# Design review: a minibinder against a DksA/TraR zinc finger protein

The target was a zinc finger DksA/TraR C4-type domain-containing protein from Spirochaetota, possibly one domain of a longer chain. All structures and binding outcomes described here were predicted by computation, and none came from an assay.

Target sequence: MEKNLLKKFQKKLIEMKNEILDDVAIENKRFEEEKEVESYSEEYDLANSILENNLRENLEENDYKMLKQIEKALSRIEEGTYDICEVCGNEIELDRLEMIPYATKCSKCAKKK

Starting binder, 63 residues: SLPAELLSAIPEEDVKNAMNRLRLLARRIRKAGGRSRRALIEKFRDYATRFVGYVLRAYRAAQ

## How the starting design sat

The binder's second helix spanned much of the site. At one end, its E13 and D14 formed salt bridges with target R96, and its N17 lay against target I100 and Y102, hydrogen bonding to the latter. Further along, its L24 touched target I20, while R21, R27, R28 and K31 paired with an acidic patch of target E19, D22, D23, E60 and D63.

From the binder's third helix, K43 reached target E19, and Y47, R50, F51 and Y54 gathered around target M99. Binder P11, in the loop after the first helix, rested on target S107, A110 and K111.

Each round altered the best design so far, called the reference. Below, residues belong to the binder unless marked as the target's.

## Contacts around target R96, M99 and E19

In round 1, E13Y+F51V was predicted to bind worse than the reference. Y13 gave up glutamate's salt bridge with target R96 for a hydrogen bond to target Q69 and contact with target I100. The smaller V51 still reached target M99, but A9 lost its backbone hydrogen bond to target K111. The new contacts apparently did not repay the losses, though either substitution could have been responsible.

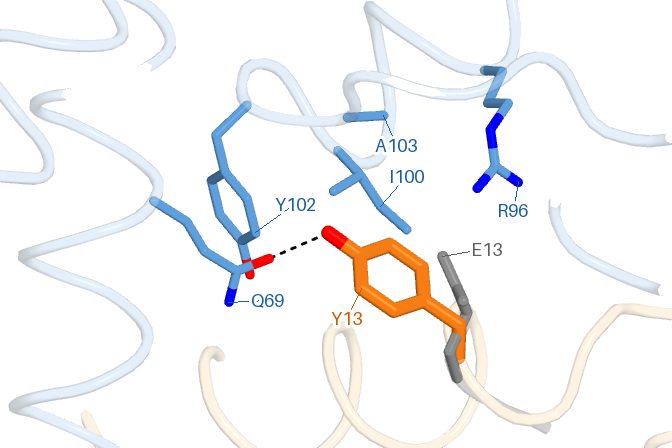
E13Y near target Q69, R96 and I100, with the old side chain gray, the new one orange and target residues blue. These views use one predicted model apiece and draw its polar contacts as dashes; a bond that most other predictions lack is treated as absent in the text.

The modelled grip of D14Y+R21K, in round 2, loosened sharply. D14 had paired with target R96, and R21 with target E19 while lying against target M16. Tyrosine removed a charge, and lysine kept one with less reach. The variant could not be placed reliably, so its new contacts were unknown.

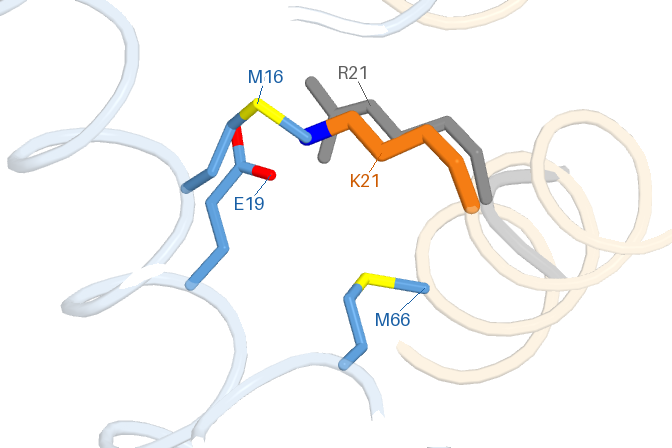
R21K laid onto the earlier pose, beside target M16, E19 and M66.

Predicted binding with E13L+Y47R worsened greatly in round 3, again without a dependable pose. Leucine could not replace the salt bridge from E13 to target R96. Y47 had both covered target M99 and hydrogen bonded to its backbone, and a flexible, charged arginine was plausibly a poor substitute for that ring.

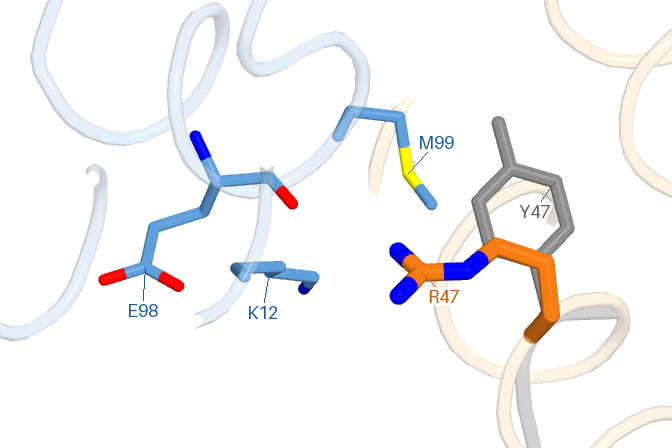
Y47R laid onto the earlier pose, near target K12, E98 and M99.

Round 4's N17L+R21D variant, set against the reference, was computed to be a far weaker binder. No trustworthy placement emerged, but the old contacts suggested two liabilities. Leucine lacked the polar group that N17 had offered target Y102, and aspartate would have put a negative charge beside target E19, where arginine had supplied a positive one.

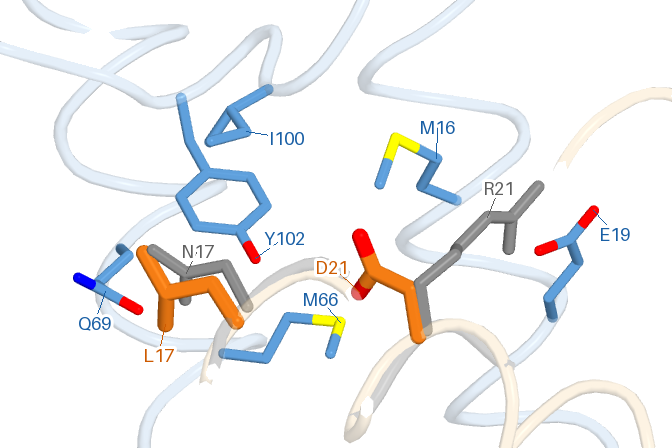
N17L+R21D laid onto the earlier pose, with target M16, E19, I100 and Y102.

## The periphery and the loop beside target K111

Scoring L2A+R38E in round 5 suggested better binding, and the variant became the reference. Neither position, one in the first helix and one in the third, held a stable contact with the target before or after. The contacts did not explain the gain, although an effect on the binder's fold or overall charge was possible.

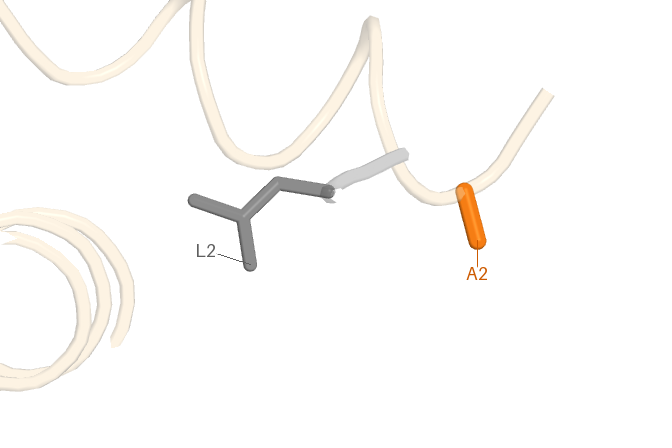
L2A, with no target residue close enough to be drawn.

Versus the new reference, round 6's I10M+R23K was predicted to bind far worse. I10 had only grazed target K111, and M10 made no lasting contact, nor did either residue at position 23. Elsewhere, P11 left target S107 and N17 lost its hydrogen bond to target Y102. These conservative substitutions may have disturbed how the loop and second helix were presented.

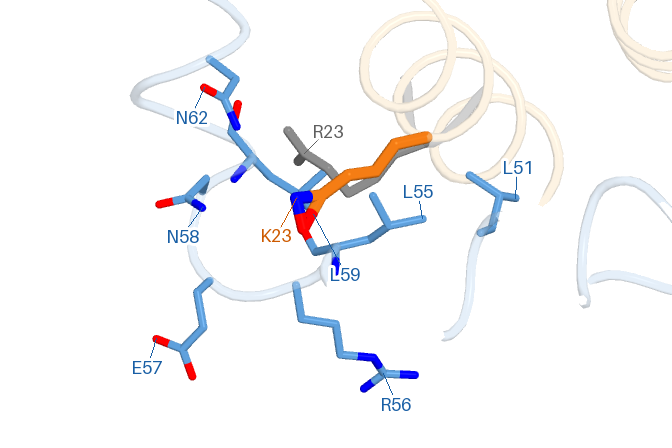
R23K with target L55, N58, L59 and N62.

In round 7, the expected grip of I10M+D14E slackened greatly, and the complex could not be modelled with confidence. Glutamate kept the charge that D14 had presented to target R96, but its extra methylene may have spoiled the geometry. Because I10M had also featured in the previous loss, D14E could not be blamed alone.

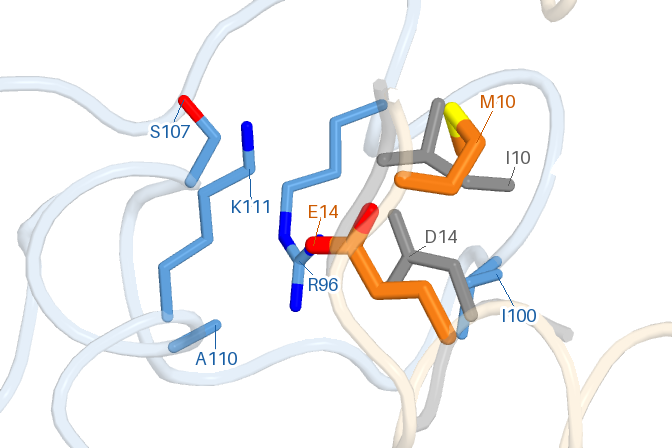
I10M+D14E laid onto the earlier pose, near target R96, I100 and K111.

## The second helix and its neighbours

Binding with R21Y+D46N was predicted to improve in round 8, and both substitutions were carried forward. In the reference, R21 had bridged to target E19 but also sat near the like charge of target K12. Y21 kept the contact with target M16, and both leaned on and hydrogen bonded to target E19. A neutral ring with a hydroxyl plausibly suited this mix of acidic, basic and nonpolar neighbours. D14 lost its contact with target I100. Position 46 stayed off the interface, making Y21 the likelier contributor, though it was never tested alone.

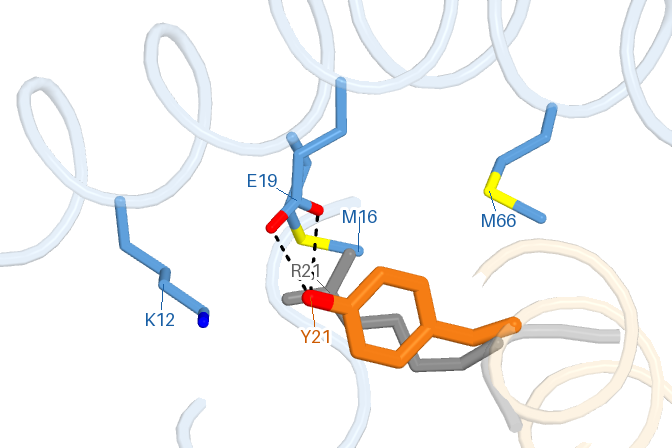
R21Y among target K12, M16, E19 and M66.

Set against that reference, the P11A+L24F variant of round 9 was a much weaker binder in the prediction. A11 no longer reached target S107. F24 kept leucine's contacts with target E19 and I20 and added target D23, D63 and M66. However, R27 lost its salt bridge with target D23, Y21 its packing against target E19, and N17 its hydrogen bond to target Y102. The larger ring may have displaced its neighbours, or the loop may have needed proline's rigidity.

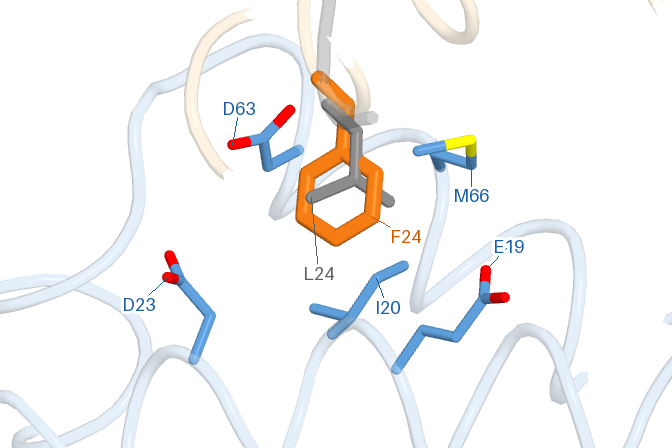
L24F with target E19, I20, D23, D63 and M66.

The calculation for N20L+F51L in round 10 suggested essentially unchanged binding, so the reference stayed. L20 met target N62 as asparagine had, L51 took over phenylalanine's contact with target M99, and D14 regained target I100. Neither the amide at 20 nor the aromatic ring at 51 appeared indispensable.

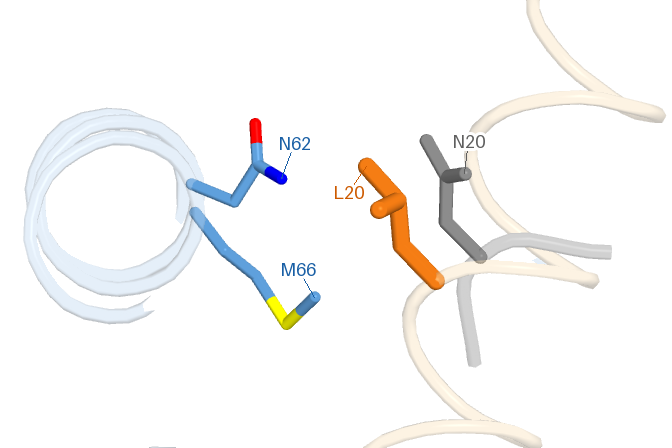
N20L beside target N62 and M66.

Compared with the reference, P11Y+R27H was modelled as binding far worse in round 11. R27 had formed salt bridges with target D23, E60 and D63. The shorter, largely neutral histidine hydrogen bonded to target D23 and E27 instead, probably a poor trade in so acidic a patch. Y11 also lost proline's contact with target S107, while E13 left target A110 and N17 lost its bond to target Y102, so the damage could have come from either site.

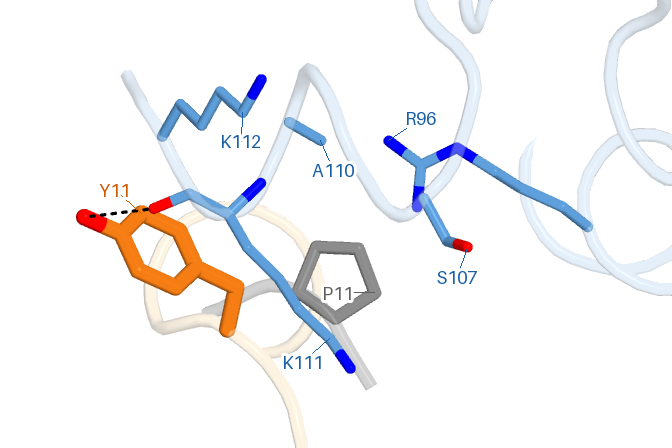
P11Y near target R96, S107, A110 and K111.

The computed hold of Y21Q+Y54R on the target weakened markedly in round 12. Q21 still touched target M16, but hydrogen bonded to the backbone of target M99 in place of target E19. Y54 had lain across target D95, R96 and M99, whereas R54 lost that packing and brought a positive charge close to target R96. Repulsion there may have unsettled the region, since E13 parted from target R96 and A110, and N17 no longer bonded to target Y102.

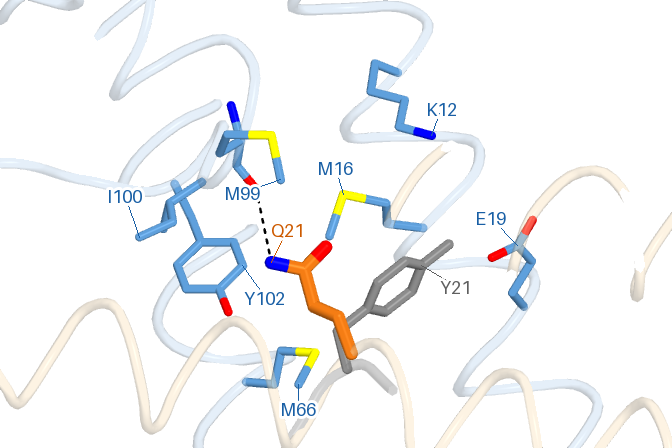
Y21Q with target K12, M16, E19 and M99.

In round 13, predicted binding with P3L+K16P improved, making this the reference. Position 3 stayed clear of the target, and P16 dropped the faint contact that K16 had made with target N62. The gains lay elsewhere: P11 reached target R96, Y21 hydrogen bonded to target K12, and R50 paired with target E98, although E13 left target A110. Proline often disrupts a helix, but this early in the second helix it may have adjusted the binder's seating. Its effect was not separated from that of P3L.

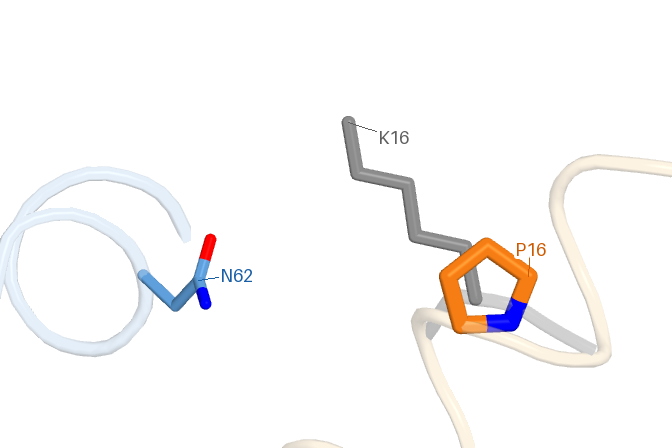
K16P near target N62.

## The third helix and the acidic patch

The Y47M+R50K variant of round 14 was predicted to be a far weaker binder than the reference. M47 still touched target M99 but had no hydroxyl to bond to its backbone. K50 only brushed target E98 and M99, losing arginine's salt bridge despite carrying the same charge. P11 and Y54 also came away from target R96, and R57 lost a salt bridge with target D95. New contacts from D14 to target I100 and from Y21 to target M66 apparently could not compensate.

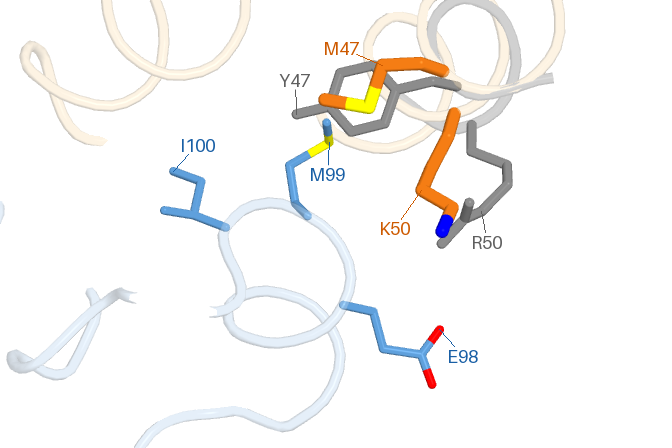
Y47M+R50K beside target E98, M99 and I100.

Scoring L25T+K43I in round 15 pointed to much poorer binding. K43 had paired with target E15 and E19, and isoleucine engaged neither. T25 lost leucine's marginal contact with target E19. N20 shifted from target N62 to target M66, and L24 gained target M16 and M66, while P11 lost target R96 and Y21 its bond to target K12. The missing charge was a likely cause, though two beta-branched residues could also have destabilised the helices.

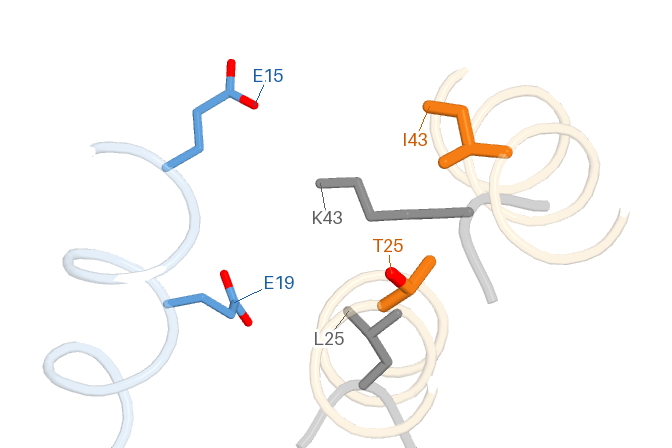
L25T+K43I with target E15 and E19.

Versus the reference, round 16's R28N+F51W was expected to bind worse. N28 replaced a salt bridge to target E19 with a hydrogen bond to that residue's backbone. W51, despite its size, scarcely met target M99, and R50 now sat near the like charge of target K12. Both a lost charge pair and an ill-fitting ring were plausible costs.

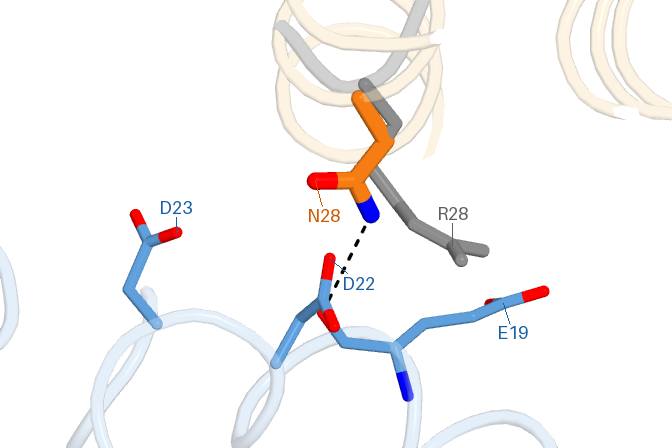
R28N near target E19, D22 and D23.

## The surface around target I100 and Y102

In round 17, the modelled grip of A18Q+F51L loosened severely. A18 had only skimmed target I100, whereas glutamine settled against it. D14 also gained that contact, but N17 lost both target I100 and its hydrogen bond to target Y102, and P11 left target R96. L51 still met target M99. Since F51L had been tolerated in round 10, albeit in another background, crowding by Q18 was the likelier explanation.

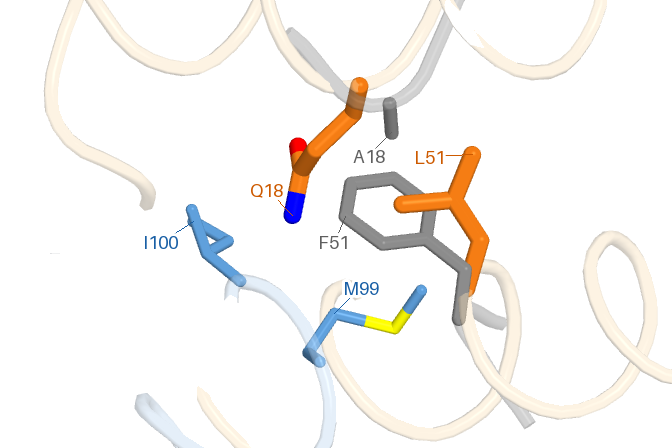
A18Q+F51L beside target M99 and I100.

Predicted binding with N17S+N20T held about level in round 18, and the reference was retained. S17 kept target I100 but lost both packing and hydrogen bonding with target Y102, while T20 kept target N62 and added target M66. Either the added contact compensated, or the bond to target Y102 mattered less than its disappearance from several weak variants had implied.

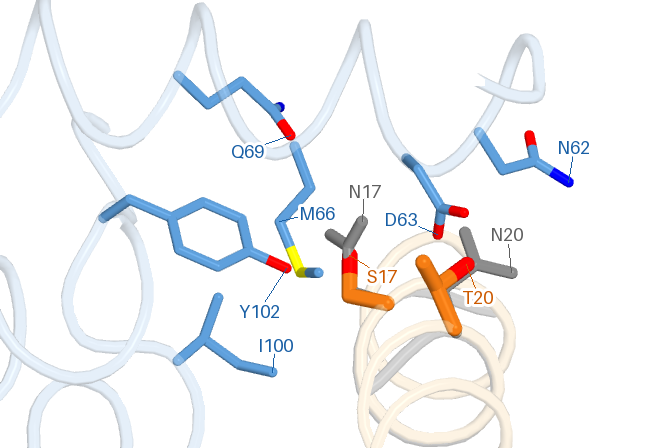
N17S+N20T with target N62, M66, I100 and Y102.

## The resulting complex

The best design was the round 13 variant, carrying L2A+P3L+K16P+R21Y+R38E+D46N. It was predicted to bind far better than the start, with a confidently modelled interface. Among its substituted residues, only Y21 made steady contact with the target.

Best design: SALAELLSAIPEEDVPNAMNYLRLLARRIRKAGGRSREALIEKFRNYATRFVGYVLRAYRAAQ

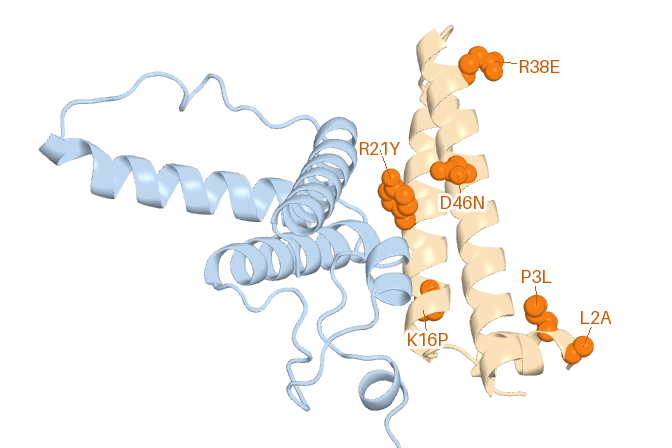
The whole final complex, with the target pale blue, the binder pale orange and side chains that differ from the start as orange spheres.

## What this target wants from a binder

Because substitutions came in pairs, preferences at single positions remained inferences. The predictions favored long, positive side chains facing the target's acidic patch, as at R27, R28 and K43, and acidic E13 and D14 facing target R96. At position 21, between target K12, M16 and E19, they favored tyrosine. Around target M99 they favored Y47, R50 and Y54, with phenylalanine or possibly leucine at 51. The loop fared best with I10 and P11, and position 18 with a small side chain, while position 20 accepted leucine or threonine.

The predictions argued against trading salt bridges for neutral contacts, placing like charges beside target E19 or R96, and adding bulk at binder positions 18, 24 or 51. Even substitutions that preserved charge, such as D14E and R50K, appeared in variants with large predicted losses, and touching more of the target was no guarantee of better computed binding.